Biochemist: A helix glutamate, reached by arginine and serine side chains of our nanobody, stands out at this site. The target is an XRE-family helix-turn-helix transcriptional regulator from Litorivivens: MNQKVKATKSERAAVVAEAVLETAHLLGMKDKTLAEVLGLSPGMVSNLRHGKAELEEGKHPFEMAVALIRIYRSLAGIVGLQEKHLRGWFNAHNADLGAVPAELVRKPQGLFTTLTYLDSHRAII

The nanobody starts as: EVQLVESGGGLVQPGGSLRLSCAASGFDFEYNAMAWFRQAPGKEREGVSGIRGSSGRTYYADSVKGRFTISSDNAKNTVYLQMNSLRPEDTAVYYCARIGVFLSGPITPSDIDYWGKGTLVTVSS

Co-folded model of the target and the binder:
Amino acid sequence: MNQKVKATKSERAAVVAEAVLETAHLLGMKDKTLAEVLGLSPGMVSNLRHGKAELEEGKHPFEMAVALIRIYRSLAGIVGLQEKHLRGWFNAHNADLGAVPAELVRKPQGLFTTLTYLDSHRAII
Amino acid sequence: EVQLVESGGGLVQPGGSLRLSCAASGFDFEYNAMAWFRQAPGKEREGVSGIRGSSGRTYYADSVKGRFTISSDNAKNTVYLQMNSLRPEDTAVYYCARIGVFLSGPITPSDIDYWGKGTLVTVSS
């Protein structure tokens, strides 16, 4: 008997936590910076990494995690999945944004500005 | 340079078993996800199973649940697909594939940046 089982709220949050930690690594983001992006302490990010804490769907850290993952996906659609290219774009000054994307994402407004920028450029490419 | 090399394909009778291997090089498997796809004659390439390198979280197409098991050995940078209770409809070329970060749900060919060469599995009496 094969049945499709919907992911629970806890299972979805666990996958998002795993994905954002992977995203941070691929973008070359250190735990201190990731903590700032998510609105968490560095200790909480360590707890997420070691399975001692969970994100909660509908809360600020979860929403920021989803946004950062979307930034990664849009960026990967433009520059590919190679770490060198992802990190190169993410850490270089972007003339259109007037800033370094790695710095912009540390604040919610900059995070969503970066996401919107990438989504509009992915569609053109 | 990313390389994916499959092995373990062959001819097997219905009800038999095969174990496929995929040796990966040129990237850190731990921060990526890997998948097995297959393409039967006259059909489109379809996702079979996936595994997240960071956590070992696995995913299966409904058609193979309970019969196939995906696993990995991160120290060897190798992904395995244990195929049991094989049926004639499992006959296909099986491809190892790399994806970046994924959340859940079906893995489609558009998610793949690197493909292996494929290994033929024939299930016939």
């Amino acid at each position: 008997m094969n049945q499709k089982v919907k992911a629970t709220k806890s299972e979805r949050a666990a996958v998002v936590a795993e994905a954002v930690l992977e995203t941070a690594h691929l973008l070359g983001m250190k735990d201190k910076t990731l903590a700032e992006v998510l609105g968490l302490s560095p200790g909480m990010v360590s707890n997420l990494r070691h399975g001692k804490a969970e994100l909660e769907e509908g809360k600020h850290p979860f929403e920021m995690a989803v946004a950062l993952i979307r930034i990664y996906r849009s960026l990967a659609g433009i520059v590919g999945l190679q770490e060198k290219h992802l990190r190169g774009w993410f850490n270089a000054h972007n003339a259109d944004l007037g800033a370094v994307p790695a710095e912009l994402v540390r604040k919610p407004q900059g995070l969503f500005t970066t996401l919107t920028y990438l989504d509009s450029h992915r569609a053109i490419i | 340079e990313v390389q994916l090399v499959e092995s373990g394909g062959g001819l097997v009778q219905p009800g038999g078993s095969l174990r496929l291997s995929c040796a990966a090089s040129g990237f850190d498997f731990e921060y990526n996800a890997m998948a097995w796809f297959r393409q039967a004659p006259g059909k489109e390439r379809e996702g079979v199973s996936g595994i997240r390198g960071s956590s070992g979280r696995t995913y299966y197409a409904d058609s193979v649940k309970g019969r196939f098991t995906i696993s990995s050995d991160n120290a060897k940078n190798t992904v395995y697909l244990q195929m049991n209770s094989l049926r004639p409809e499992d006959t296909a070329v099986y491809y190892c594939a790399r994806i970046g970060v994924f959340l859940s749900g079906p893995i489609t060919p558009s998610d793949i940046d690197y493909w292996g060469k494929g290994t033929l599995v024939t299930v016939s009496s």

How do they meet?

Structural biologist: The structures, and every verdict on whether binding rises, falls or holds, are computed rather than measured. Numbering runs sequentially along each chain, without an antibody scheme. That glutamate is target E18, which faces the binder's CDR2 loop alongside target E22. CDR1 meets target H25, and CDR3 covers target A19, I69 and Y72.

Biochemist: What happens in the opening round, with binder mutations R52Y, L103I and Y114Q?

Structural biologist: R52 forms salt bridges with target E18 and E22, L103 touches target V16 and I69, and Y114 hydrogen-bonds to target Q82. The modelled interaction gets far weaker, with no reliable placement. Losing R52's charge is a plausible cause, though it isn't isolated.

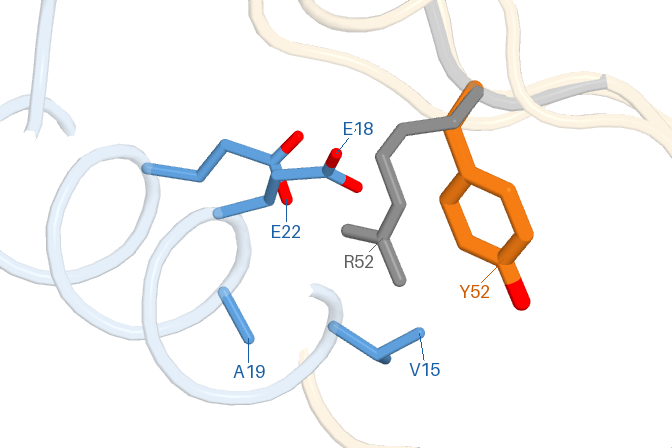
R52Y is overlaid on the starting pose near target E18 and E22, with the old side chain gray, the new orange and target residues blue. Each close-up shows one of several predicted models, with close polar atoms joined by dashes; a bond that most other predictions lack is treated as absent in the text.

Biochemist: And S55R, on the starting sequence?

Structural biologist: S55 hydrogen-bonds to target E18. The modelled interface improves, making this the parent sequence for the next round. In a shifted pose, R55 forms salt bridges with target E18 and E54 and hydrogen-bonds to target L48's backbone. Arginine's reach and charge probably outweigh binder S54 losing target E22.

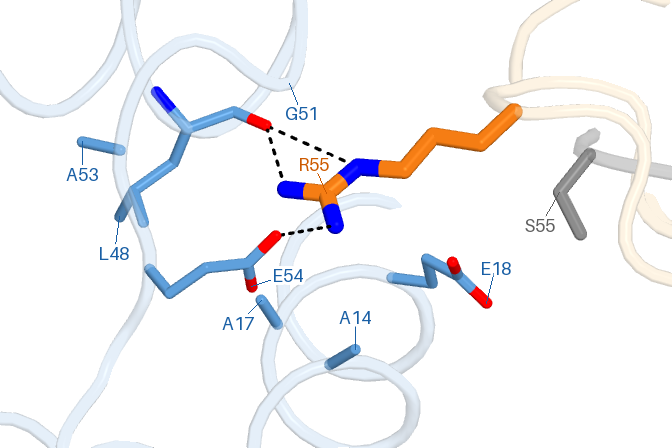
S55R is shown with target E18, L48 and E54.

Biochemist: What about Y31Q, F102P and G105P?

Structural biologist: Y31 rests against target H25 and R49, F102 grazes target A19 and R73, and G105 has no lasting contact. The modelled interaction gets much stronger, and all three mutations join the parent sequence. Q31 keeps target H25 and hydrogen-bonds to target R49. P102 nestles against target A19, T23, I69 and Y72, its backbone bonding to target R73, while P105 stays unengaged. The prolines may stiffen CDR3 into a fitting shape, but no single mutation can take the credit.

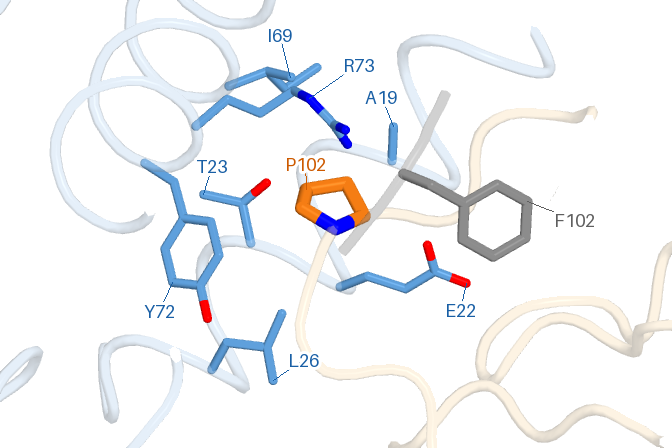
F102P is overlaid on the new pose among target A19, T23, I69, Y72 and R73.

Biochemist: How does P102R fare?

Structural biologist: P102 occupies that largely nonpolar patch, and the modelled interface deteriorates sharply without it. The pose shifts, R102 only brushes target V15, A19 and R73, and hydrogen bonds to target H25 and E22 disappear. A long, flexible side chain probably cannot reproduce the ring's fit.

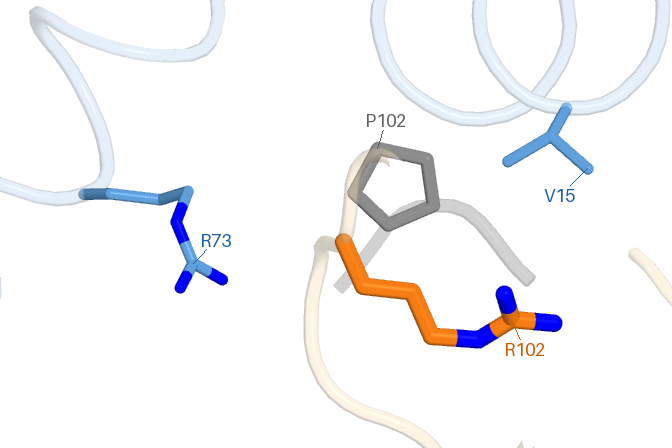
P102R is overlaid on the new pose beside target V15 and R73.

Biochemist: Suppose we combine R55K, P102D and I112V?

Structural biologist: R55 pairs with target E18 and E54, P102 sits against target Y72 and its neighbours, and I112 skims target L81. The result is a far weaker modelled interaction, without a dependable pose. Lysine keeps the charge but may miss arginine's hydrogen bonds, and aspartate would be costly to bury.

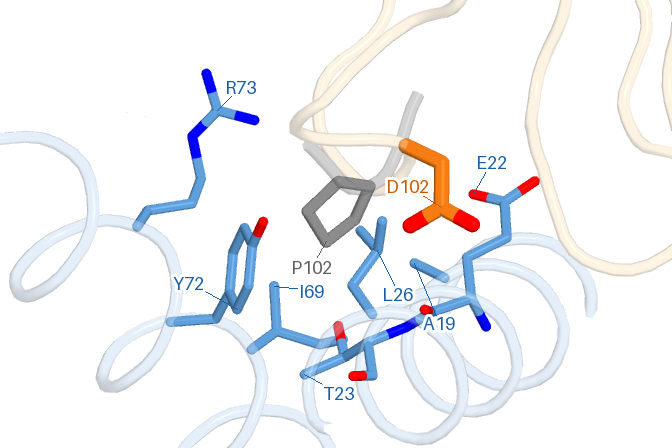
P102D is overlaid on the parent pose near target A19, I69 and Y72.

Biochemist: And D28T, L103I and D113N?

Structural biologist: D28 touches target H25, L103's backbone bonds to target E22, and D113 lies against target L81. The modelled interface deteriorates greatly. T28 makes only glancing contact, N113 keeps its partner, and I103 meets target V15, A19, I69 and R73. Binder R52 and R55 lose their salt bridges to target E18, which may outweigh the new packing.

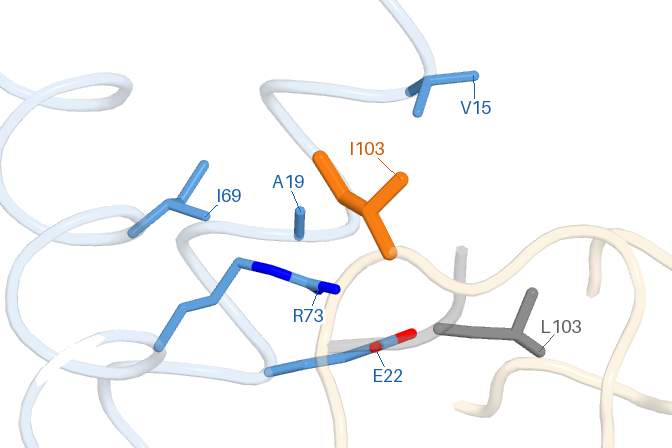
L103I is shown with target V15, A19, E22, I69 and R73.

Biochemist: What does P102V do?

Structural biologist: It replaces the ring lying against target A19, T23, I69 and Y72, and the modelled interaction gets much weaker. The binder shifts, leaving valine only grazing target V15, A19 and R73. Since a small nonpolar residue suffers as arginine does, proline's shape and backbone constraint probably matter.

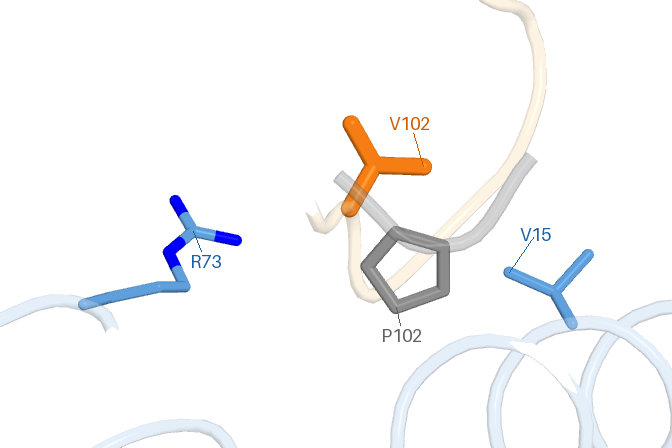
P102V is overlaid on the new pose beside target V15 and R73.

Biochemist: How about R52L, R55Y and D111P?

Structural biologist: Between them, the arginines pair with target E18, E22 and E54, while D111 pairs with target R73. A large deterioration of the modelled interface follows, and no trustworthy pose emerges. Removing complementary charges from both loops is the likely reason.

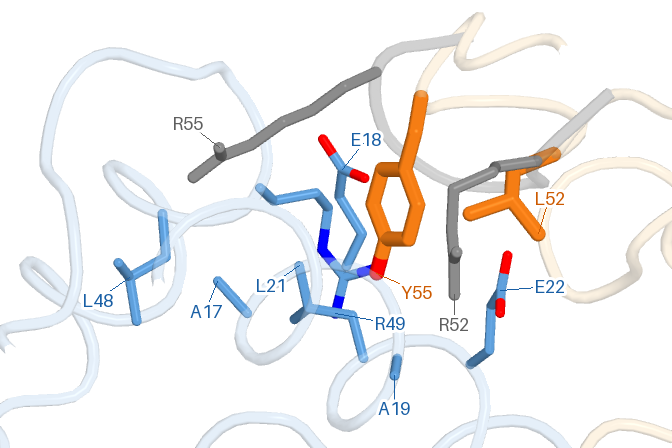
R55Y and R52L are overlaid on the parent pose near target E18, E22 and L48.

Biochemist: What comes of G53L, R55W and S110F?

Structural biologist: G53's backbone bonds to target E22, R55 bridges target E18 and E54, and S110 brushes target L81. The modelled interaction becomes far weaker. L53 has no stable contact and F110 stays marginal. W55 lies against target E18 and L21 and bonds to target R49's backbone, apparently a poor exchange for the lost polar contacts.

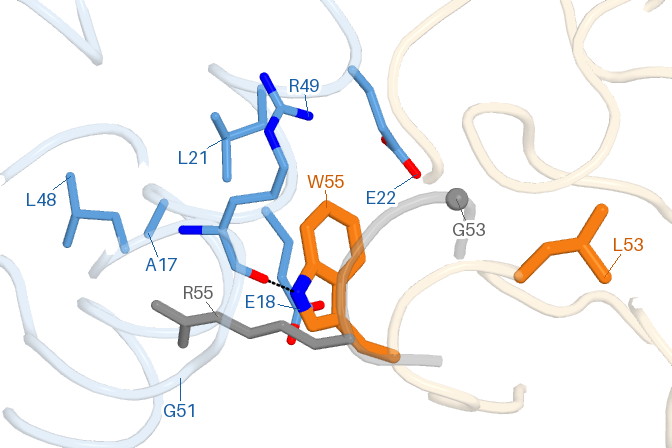
R55W and G53L are shown with target E18, L21, E22 and R49.

Biochemist: And a round with V101A, L103H and D111Q?

Structural biologist: V101 contacts target Y72 and R73, L103's backbone bonds to target E22, and D111 pairs with target R73. Here the modelled interface deteriorates severely. Each replacement only skims the target, and binder R55 loses its salt bridge to target E18, suggesting that loosening CDR3 also unsettles CDR2.

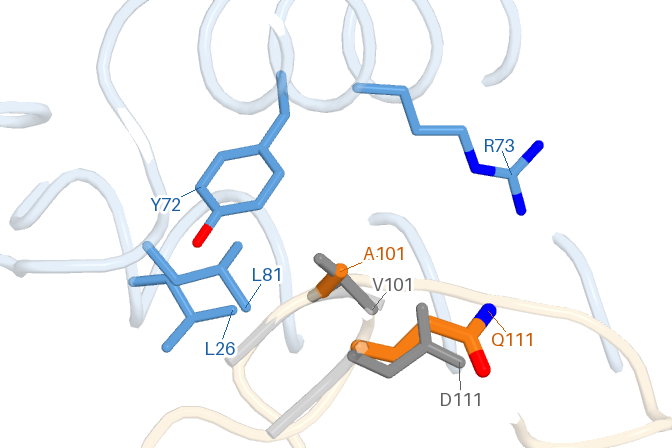
V101A and D111Q are shown with target L26, Y72, R73 and L81.

Biochemist: What about S54R alone?

Structural biologist: S54 rests on target L21. With arginine, the modelled interaction is much weaker. R54 presses against target R49, and binder R52 loses target E18. Repulsion between positive charges is the likely problem, as this surface is not uniformly acidic.

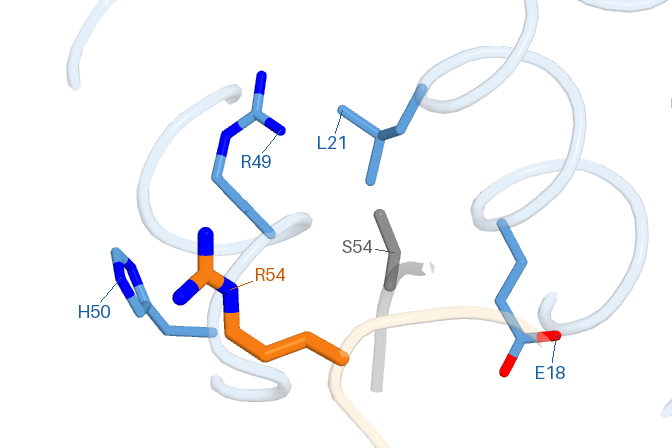
S54R is shown with target E18, L21 and R49.

Biochemist: And G100L?

Structural biologist: G100's backbone hydrogen-bonds to target Y72. The modelled interface deteriorates drastically, leaving no reliable pose. Leucine may not fit there, or the loop may need a bend that glycine permits.

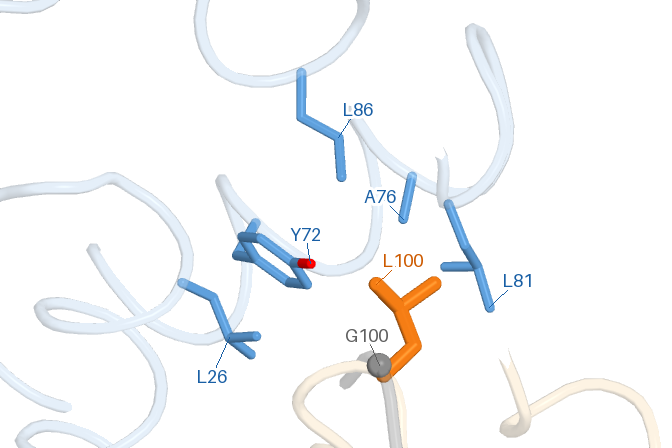
G100L is overlaid on the parent pose near target L26, Y72 and L81.

Biochemist: How do G53S, R57G and D113Y fare?

Structural biologist: G53 bonds to target E22, R57 touches target V15 and pairs with target E18, and D113 contacts target L81. Together they make the modelled interaction far weaker, and the binder's placement is uncertain. Removing R57's salt bridge plausibly contributes.

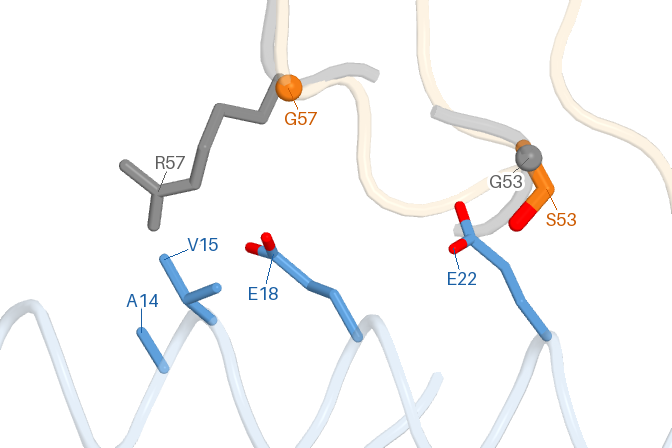
R57G and G53S are overlaid on the parent pose near target V15, E18 and E22.

Biochemist: What of G53K, D111Y and D113K?

Structural biologist: The original residues meet target E22, R73 and L81, respectively. The modelled interface deteriorates heavily, with no credible pose to inspect. Crowding at binder position 53 or losing the salt bridge to target R73 could be responsible.

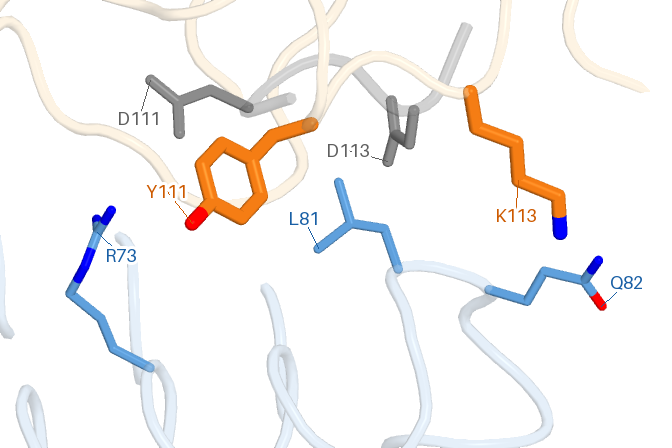
D111Y and D113K are overlaid on the parent pose near target R73, L81 and Q82.

Biochemist: And Y59M?

Structural biologist: Y59 only grazes target V15. The modelled interaction gets much weaker. M59 makes no lasting contact, and binder R55 loses its salt bridge to target E18. The local contacts don't explain so large an effect.

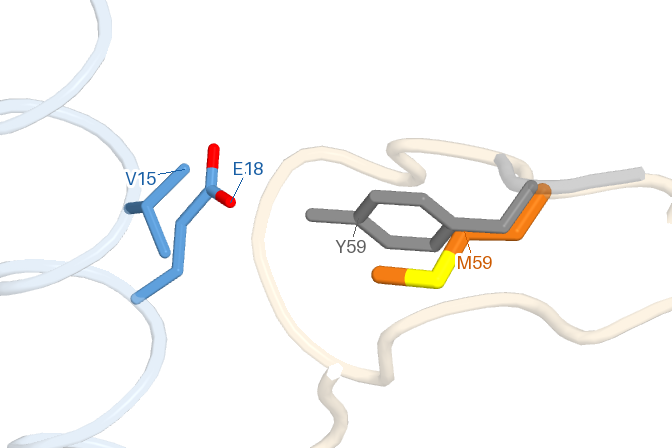
Y59M is shown with target V15 and E18.

Biochemist: What does G100A do?

Structural biologist: It adds a methyl to the glycine bonded to target Y72, and the modelled interface deteriorates greatly. A100 keeps that bond and touches target L81, but binder G53 loses its bond to target E22, and binder R55 its salt bridge to target E18. Taken with leucine, this suggests that even a small side chain disturbs how the loops sit.

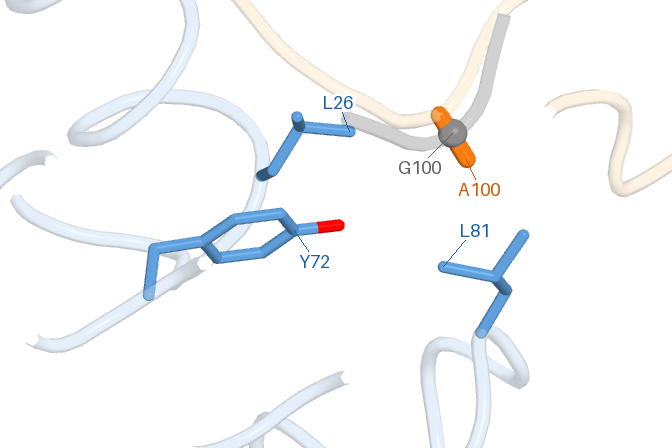
G100A is shown with target L26, Y72 and L81.

Biochemist: Which design is best overall?

Structural biologist: The parent sequence carrying Y31Q, S55R, F102P and G105P. Its interface is confidently predicted, and its modelled interaction is far stronger than the start's: EVQLVESGGGLVQPGGSLRLSCAASGFDFEQNAMAWFRQAPGKEREGVSGIRGSRGRTYYADSVKGRFTISSDNAKNTVYLQMNSLRPEDTAVYYCARIGVPLSPPITPSDIDYWGKGTLVTVSS

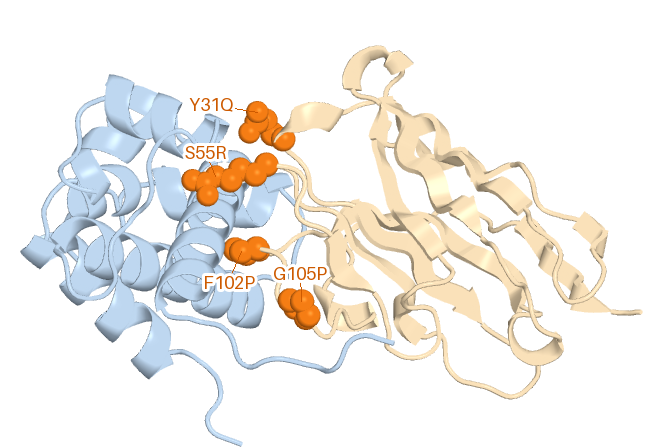
The whole complex shows the target pale blue and the binder pale orange, with side chains changed from the start as orange spheres.

Biochemist: So what does this target want from a binder?

Structural biologist: The predictions favor arginines at binder positions 52, 55 and 57, facing the acidic patch of target E18, E22 and E54, though only R55 is supported by a lone mutation. They favor proline at 102 against target A19, T23, I69 and Y72, glycine at 100, and tyrosine at 59. Binder Q31, G53 and D111 supply polar contacts and V101 supplies packing, but their evidence comes from combined mutations. The predictions disfavor positive charge at binder position 54 beside target R49, added bulk at 100, and new packing gained at the expense of salt bridges to target E18.